The target is nitrite reductase from Planctomycetia.

Target sequence: MSDFQSVAKAGDIPEGQGRCFPVNGTMVGVFQHQGEYFAINDFCPHMGASLSEGPVADDGSVMCPWHAWCFSIKDGKWLDNSNSGIKTPTYEVRLEGEQIQVCVPPPDTPAQSEDSGDDSSDEGATEVSDES

Starting antibody Fv, numbered sequentially along each chain: VH: EVQLQQSGPELVQPGASVKISCKTSGYNITSSLIHWVKQSHGKSLEWIGGIRPRFGYISYKQSFKDKATLTVDKSSSTAYMELNSLTSEDSAVYYCATGDLLYWGQGTLVTVSA VL: DILLTQSPAILSVSPGERVSFSCRASQSVRNFLHWFQQRINGSPRLLIEYATTRLSGIPSRFSGSGSGTDFTLTINSVESEDIADYYCQQSYYTPYTFGSGTKLEIK

Backbone model:
């Protein structure tokens, strides 16, 4: 549906850190962890603080800088309460040559936060969440 | 199974300090956000603060900033709250909680004798 | 700090009746409003999180509704084991705050 878009070059995002990029109308936090790249929605689902500005731990968790909510950069899950269904959307990211590229659907389309049941004909599962 | 086991009741004199422990099991205390809550007799609950050791995060409600000190000993999986300069206003049950307030300790009664 | 006003302070109802607990926030907390039960000598027990989501193990007679500033906890058929104090709590703003509580009495 959406194409991959280049956001940075390899090395522009230091190991253990994240940077924020606007992609297709969405602010995306892109992180490097143990040599791999991960992309999540940069807005903390609590109050919209920038997750890429938060510290990242060795287990791939990021802590929101405002209220200390903690999310996995790999699957976007809120790590303090797995039962809530609260998470940040995740996006596909790849390294093509020296380009870090991210695939972000337009804002009206849910991010691929689970395994894609793939059929996102609108209501399906769920997706996106405003909050809760 | 997540469990939080708190230390037993304390009877102390005004001006003293007390240190309450909260031993966690079934949960990684280093990456957890541990909350502390006060409940005076017959009154509602009051959030004191929280600690997340992995990121060096500690937050206090302003009214407790000079009263409470939160620490964690990860080797024993135990969170602590120290209350200093005790007065009768500090007599209460104190709880630790985690998992976004899903899991609670059994509470620790602190009684400050007048 | 966000003030949560619970009303009434005491609810006295007959077994099997429907009862509703009110919580009003001094400003919007969106859906970051949670409900707790506390039986005598017990720790707080989370019943409903995020206004409407019932926790695992909580009986289906409990439900929550509302958003923004006005929230309701409902027990649609009260049982004797429901005798307790009930508190709302918000987690949108720091510091977290709890409501003043409503005592449920059966009778």
């Amino acid at each position: 549906m959406s194409d991959f878009q280049s956001v940075a070059k390899a090395g522009d995002i230091p190991e253990g850190q994240g940077r924020c990029f606007p992609v297709n109308g969405t602010m995306v936090g892109v992180f490097q962890h143990q040599g791999e790249y991960f992309a999540i929605n940069d807005f903390c689902p609590h109050m919209g603080a920038s997750l890429s500005e938060g510290p990242v731990a060795d287990d791939g968790s990021v802590m929101c800088p405002w209220h200390a909510w903690c999310f996995s950069i790999k699957d976007g899950k809120w790590l303090d309460n797995s039962n809530s269904g609260i998470k940040t959307p995740t996006y596909e990211v790849r390294l093509e040559g020296e380009q870090i590229q991210v695939c972000v659907p337009p804002p009206d389309t849910p991010a691929q936060s689970e395994d894609s049941g793939d059929d996102s004909s609108d209501e399906g599962a769920t997706e996106v969440s405003d909050e809760s | 199974e997540v469990q939080l086991q708190q230390s037993g009741p304390e009877l102390v004199q005004p001006g003293a300090s007390v240190k309450i422990s909260c031993k966690t099991s079934g949960y990684n205390i280093t990456s957890s956000l541990i909350h502390w809550v006060k409940q005076s007799h017959g009154k509602s609950l009051e959030w004191i603060g929280g600690i997340r050791p992995r990121f060096g995060y500690i937050s206090y409600k302003q009214s407790f900033k000079d009263k409470a000190t939160l620490t964690v000993d990860k080797s024993s999986s135990t969170a602590y709250m120290e209350l200093n300069s005790l007065t009768s206003e500090d007599s209460a049950v104190y709880y630790c909680a985690t998992g976004d307030l899903l899991y609670w300790g059994q509470g620790t009664l602190v009684t400050v004798s007048a | 700090d966000i003030l949560l006003t619970q009303s009434p302070a005491i609810l006295s109802v007959s077994p099997g009746e429907r009862v509703s607990f009110s919580c009003r926030a001094s400003q919007s907390v969106r859906n970051f409003l949670h409900w707790f039960q506390q039986r005598i000598n017990g720790s707080p027990r989370l019943l409903i999180e995020y206004a409407t989501t019932r926790l695992s193990g909580i009986p289906s007679r409990f439900s929550g509704s509302g958003s923004g500033t006005d929230f309701t906890l409902t027990i649609n058929s009260v049982e004797s084991e429901d005798i307790a104090d009930y508190y709302c709590q918000q987690s949108y703003y720091t510091p977290y705050t709890f409501g003043s509580g409503t005592k449920l009495e059966i009778k």

Every structure here, and every gain, loss or tie in binding, is computed rather than measured.

## Candidate 1

Heavy-chain Arg54Lys and Leu102Lys with light-chain Tyr93Phe and Thr94Tyr boost predicted affinity. In CDR-H2, Lys54 keeps arginine's contact with target Ala57 and salt bridge to Asp59, adding a hydrogen bond to Ser61. In CDR-H3, Lys102 donates a hydrogen bond to target Asn81, which leucine's side chain cannot do.

In CDR-L3, glancing contacts fill out: Phe93 packs against target Met47, and Tyr94 lies against target His67 and hydrogen-bonds to its backbone. Any of these could contribute, and all four enter the working design.

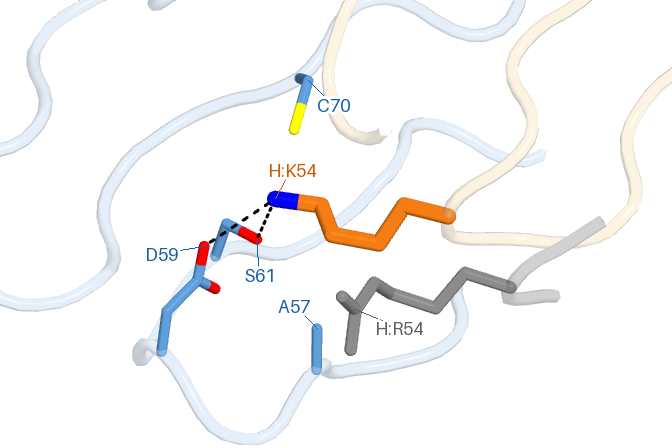
Heavy-chain Arg54Lys near target Ala57, Asp59 and Ser61, with the old side chain gray, the new one orange and target residues blue. Each close-up shows one of several predicted models, with close polar atoms joined by dashes; the text follows the consensus of the predictions, so the two can differ.

## Candidate 2

With heavy-chain Pro53Ala and light-chain Asn31Asp and Tyr96Pro, binding is likely to be much poorer. Only Tyr96 was touching the target, faintly, at Trp69. Yet the pose shifts, and heavy-chain Asp100 loses its hold on target Trp78 and Asn81. Exchanging prolines may reshape the loops, but the local contacts don't explain the loss.

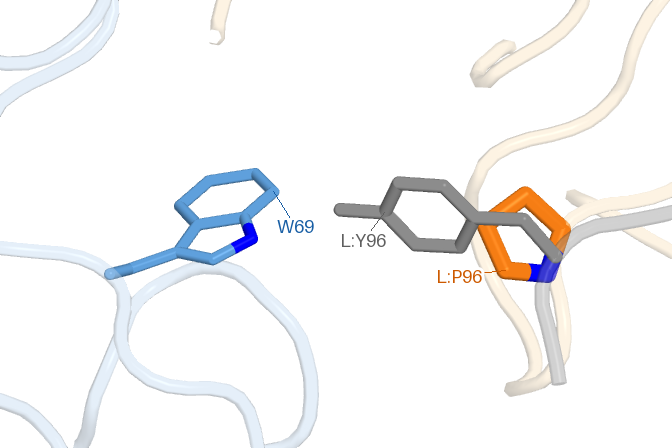
Light-chain Tyr96Pro beside target Trp69.

## Candidate 3

Heavy-chain Arg52Ala and Gly99Asn with light-chain Ser91Tyr are expected to lower affinity sharply, and no reliable pose emerges. Arg52 was touching target Met63, hydrogen-bonding to the Ala68 backbone and forming a salt bridge with Asp80. Alanine lacks the necessary reach and charge. The other mutations add bulk near target Asp80 and His46, so crowding may also contribute.

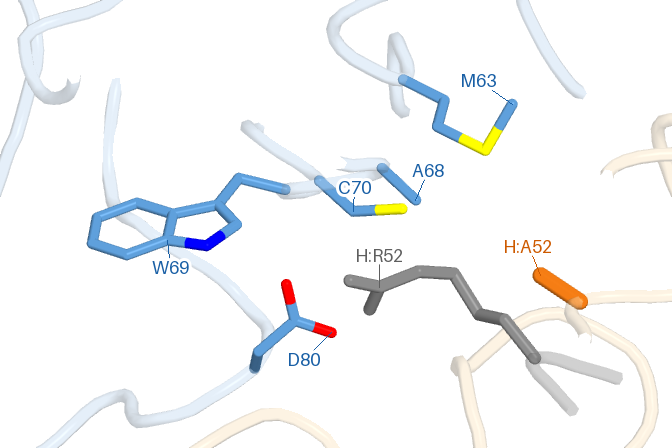
Heavy-chain Arg52Ala near target Met63, Ala68 and Asp80.

## Candidate 4

For predicted binding, heavy-chain Lys54Arg and Tyr103Arg with light-chain Phe32Gln are strongly detrimental, leaving the pose uncertain. Arg54 already paired with target Asp59 in the starting design, and Tyr103 had no stable contact. I suspect Phe32Gln, which takes away a CDR-L1 ring nestled against target His46 and Trp69, though it isn't tested alone.

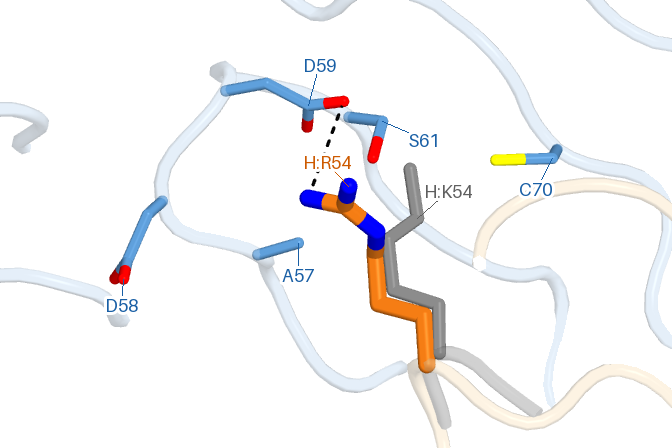
Heavy-chain Lys54Arg near target Ala57, Asp59 and Ser61.

## Candidate 5

Heavy-chain Tyr27Asp with light-chain Phe93Trp and Tyr96Pro improves modelled affinity. Trp93 keeps the contact with target Met47, offering its flexible side chain a broader ring. Positions 27 and 96 give up only marginal contacts, with target Leu79 and Asp80 and with Trp69, respectively. Meanwhile, light-chain Tyr94 trades its hydrogen bond to target His67 for packing against His46.

CDR-L3 may simply fit better, but no single mutation can be credited. All three join the working design.

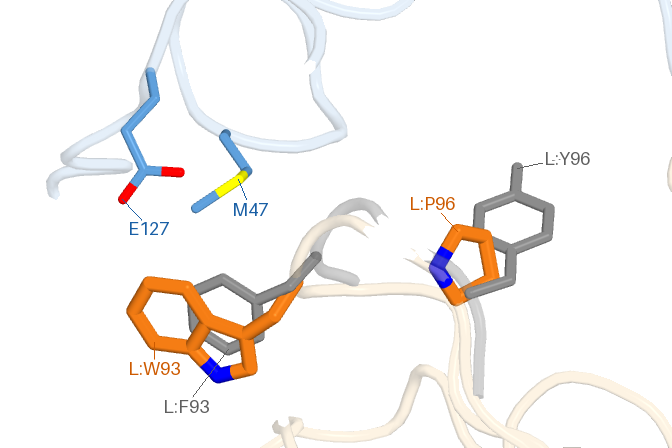
Light-chain Phe93Trp and Tyr96Pro with target Met47 and Glu127, the old binder overlaid on the new pose.

## Candidate 6

If heavy-chain Phe55Gln and Ser59Lys and light-chain Arg30Pro are made, binding is likely to be poorer. Phe55 was covering a largely nonpolar patch of target Pro55, Val56, Ala57, Met63 and Cys70. Polar glutamine retains only Met63, a plausible reason for the decline.

Lys59 finds no partner, and Pro30 drops faint contacts with target Pro45 and His46. As the pose shifts, heavy-chain Arg52 gains target Cys70, while Lys54 loses its bond to target Ser61.

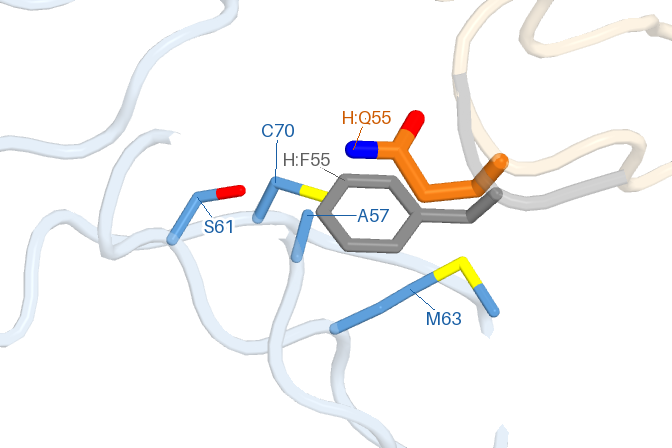
Heavy-chain Phe55Gln near target Ala57, Met63 and Cys70, the old binder overlaid on the new pose.

## Candidate 7

Heavy-chain Tyr57Arg with light-chain Phe32Pro, Glu49His and Pro95Asp is expected to cut affinity severely, with no dependable pose. This removes the Tyr57 ring from target Met63 and Ala68, the Phe32 ring from target His46 and Trp69, and the framework glutamate that hydrogen-bonded to target Asn81. Pro95 had no steady contact but may shape CDR-L3. The effects can't be separated.

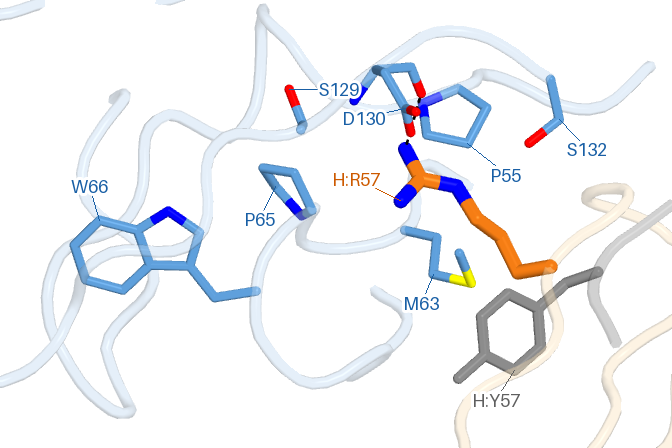
Heavy-chain Tyr57Arg near target Pro55, Met63 and Trp66.

## Candidate 8

For predicted binding, light-chain Asn31Asp alone is roughly neutral. Asparagine only brushed target Asp119, and aspartate makes no lasting contact, so this CDR-L1 position appears peripheral. The working design keeps Asn31.

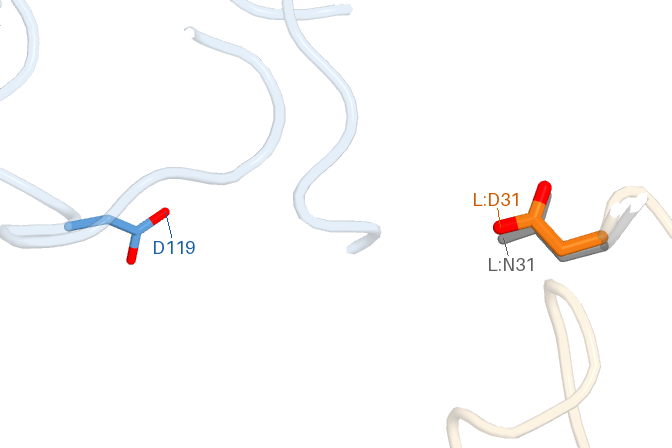
Light-chain Asn31Asp beside target Asp119.

## Candidate 9

Heavy-chain Arg52Gly with light-chain Tyr92Leu and Tyr94Phe badly compromises predicted affinity, and the pose is unresolved. Glycine cannot replace arginine's links to target Ala68 and Asp80. Leu92 removes a ring from target His46 and Met47, while Phe94 preserves the one that met His46 and His67. Losing Arg52 is a likely factor, again confounded by other changes.

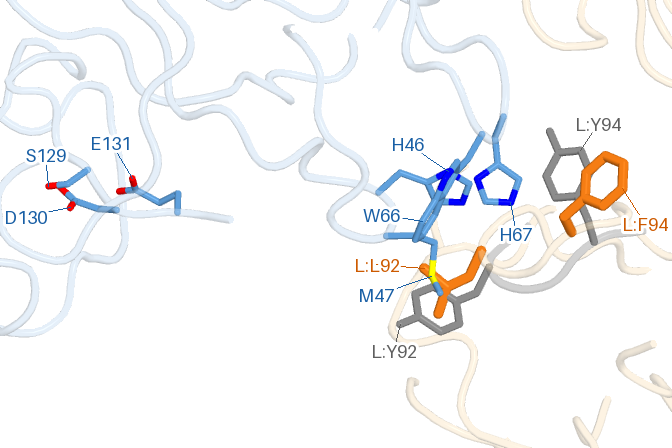
Light-chain Tyr94Phe and Tyr92Leu near target His46, Met47 and His67.

## Candidate 10

If heavy-chain Pro53Ala is made alone, binding is likely to be better. Neither residue has a steady target contact, so the contacts offer no explanation. Perhaps alanine lets CDR-H2 seat its neighboring side chains more comfortably. It enters the working design.

Each mutation from candidate 2 has now been tolerated or favored in another setting, suggesting that combination and background matter.

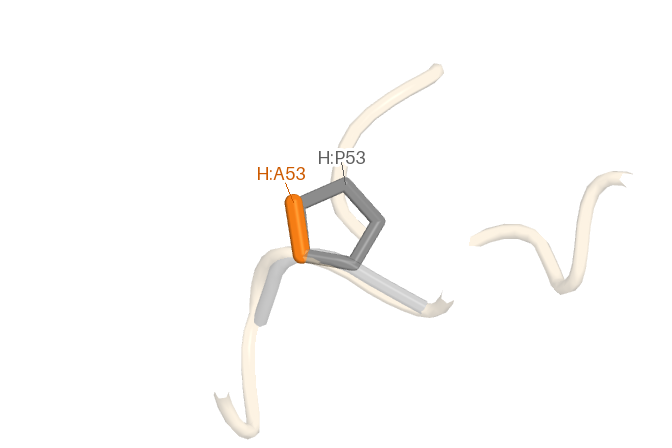
Heavy-chain Pro53Ala, with no target residue close enough to draw.

## Candidate 11

Heavy-chain Leu33Asp and Tyr57Asn with light-chain Tyr50Phe are expected to weaken binding greatly, and give no trustworthy pose. Leu33 was grazing target Ala68 and Asp80, so aspartate there could repel Asp80. Asn57 offers less surface to target Met63 and Ala68. Phe50 looks milder, retaining the ring that met target Trp78 and Ile86.

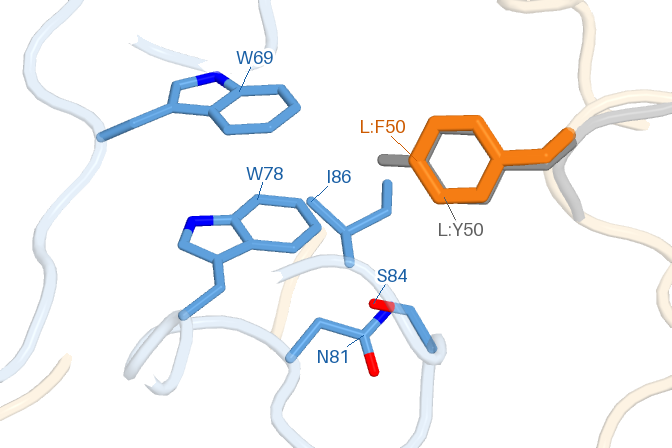
Light-chain Tyr50Phe near target Trp78 and Ile86, the variant overlaid on the earlier design's pose.

## Candidate 12

For modelled binding, heavy-chain Tyr57Pro with light-chain Arg30Ser and Asn31Tyr is highly detrimental, with no convincing pose. Neither light-chain residue had a stable contact. That points tentatively to Pro57, which removes the ring from target Met63 and Ala68 and constrains the backbone.

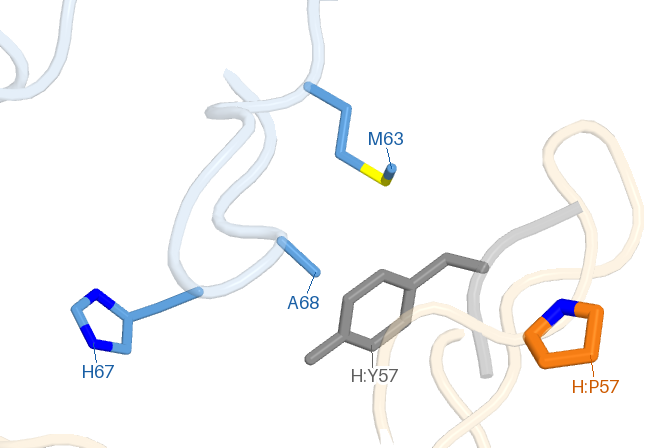
Heavy-chain Tyr57Pro near target Met63, His67 and Ala68.

## Candidate 13

Light-chain Glu49Leu, Tyr50Gln and Tyr94Leu greatly reduce predicted affinity. Leu49 touches target Ser84 in place of the hydrogen bond to Asn81. Gln50 bonds to target Ser84 but gives up Trp78 and Ile86, and Leu94 keeps target His67 but loses His46. The pose moves, and heavy-chain Lys102 also releases target Asn81. The Ser84 contacts apparently cannot repay these losses.

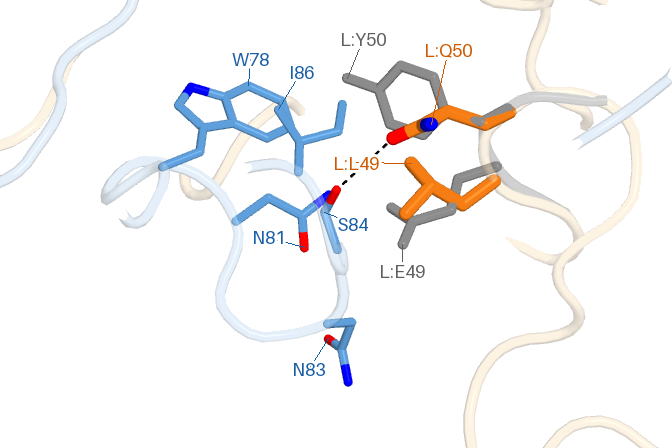
Light-chain Tyr50Gln and Glu49Leu near target Trp78, Asn81, Ser84 and Ile86, the old binder overlaid on the new pose.

## Candidate 14

With heavy-chain Phe55Ile and Asp100Asn and light-chain Tyr92Phe, binding is likely to be far poorer, and the pose is undetermined. These changes look conservative, but each alters an interface residue. Branched isoleucine may cover the patch around target Met63 less well than a flat ring. Asn100 removes a charge beside target Trp78 and Asn81, and Phe92 removes a hydroxyl near target His46 and Met47. None is isolated.

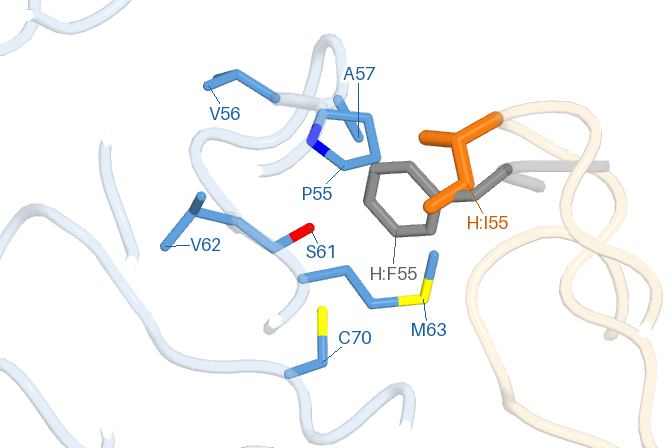
Heavy-chain Phe55Ile near target Pro55, Val56, Ala57, Met63 and Cys70.

## Candidate 15

Heavy-chain Tyr57Gln alone is expected to lower affinity substantially. Glutamine still touches target Met63 and Ala68, so the list of partners doesn't explain the drop. Presumably a broad, rigid ring packs there better than a flexible amide. That also fits the losses in candidates carrying arginine, asparagine or proline here.

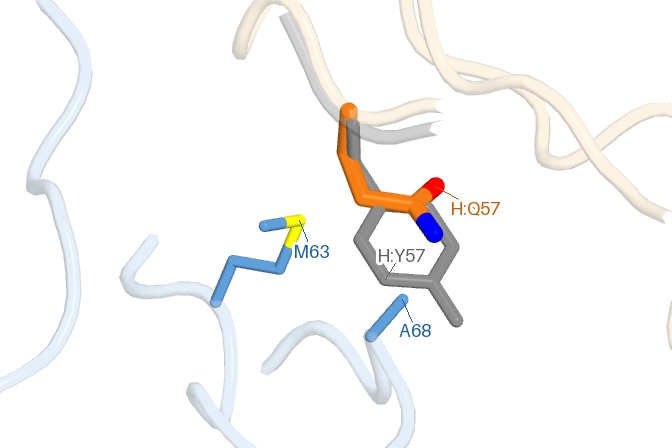
Heavy-chain Tyr57Gln near target Met63 and Ala68, the old binder overlaid on the new pose.

## Candidate 16

For predicted binding, heavy-chain Lys54Arg and Ile58Lys with light-chain Ser91Arg and Tyr94Lys are very detrimental. In a shifted pose, Arg54 keeps target Ala57 but loses Asp59 and Ser61, and Lys58 contacts nothing steadily. Arg91 preserves the backbone bond to target His46, while Lys94 keeps target His67 but loses His46. New hydrogen bonds from heavy-chain Asp100 and light-chain Arg30, to the backbones of target Asp80 and His46 respectively, don't appear to compensate.

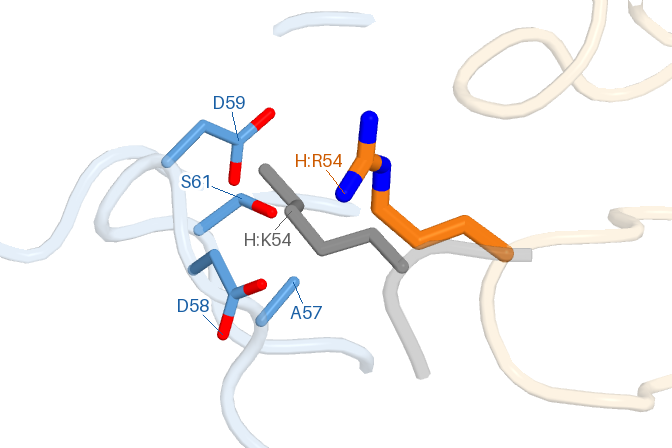
Heavy-chain Lys54Arg near target Ala57, Asp59 and Ser61.

## The resulting design

Candidate 10 is the best overall, with a confidently modelled interface and far better predicted binding than the start. It carries heavy-chain Tyr27Asp, Pro53Ala, Arg54Lys and Leu102Lys, and light-chain Tyr93Trp, Thr94Tyr and Tyr96Pro.

Final sequence: VH: EVQLQQSGPELVQPGASVKISCKTSGDNITSSLIHWVKQSHGKSLEWIGGIRAKFGYISYKQSFKDKATLTVDKSSSTAYMELNSLTSEDSAVYYCATGDLKYWGQGTLVTVSA VL: DILLTQSPAILSVSPGERVSFSCRASQSVRNFLHWFQQRINGSPRLLIEYATTRLSGIPSRFSGSGSGTDFTLTINSVESEDIADYYCQQSYWYPPTFGSGTKLEIK

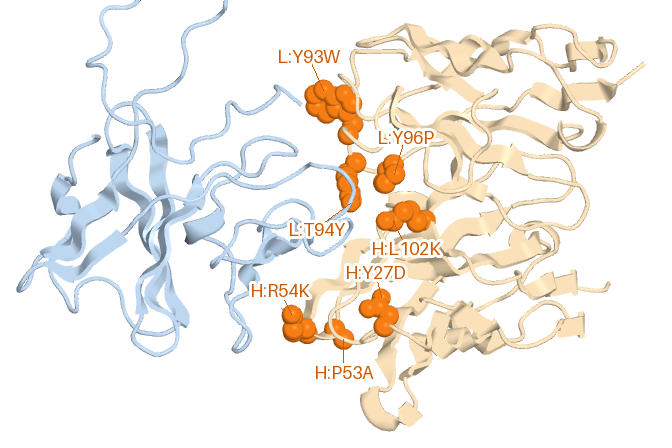
The final complex, target pale blue and binder pale orange, with side chains that differ from the start as orange spheres.

## What the predictions favor

On the heavy chain, the predictions favor aromatic Phe55 and Tyr57 over the target surface around Met63, with the clearest evidence for Tyr57. They favor positive Arg52 and Lys54 opposite target Asp80 and Asp59, and alanine over proline at position 53. Target Asn81 suits polar partners: heavy-chain Asp100 and Lys102, and light-chain Glu49.

On the light chain, they favor rings: Phe32, Tyr92, Trp93 and Tyr94 around target His46, Met47, His67 and Trp69, and Tyr50 against target Trp78 and Ile86. The backbones of light-chain Ser91 and Tyr92 also hydrogen-bond to target His46.

The models argue against shortening heavy-chain Arg52, replacing interface rings with polar or aliphatic side chains, or trading established packing for new hydrogen bonds. Most of that evidence comes from combined mutations, so it supports the overall pattern more firmly than any single position.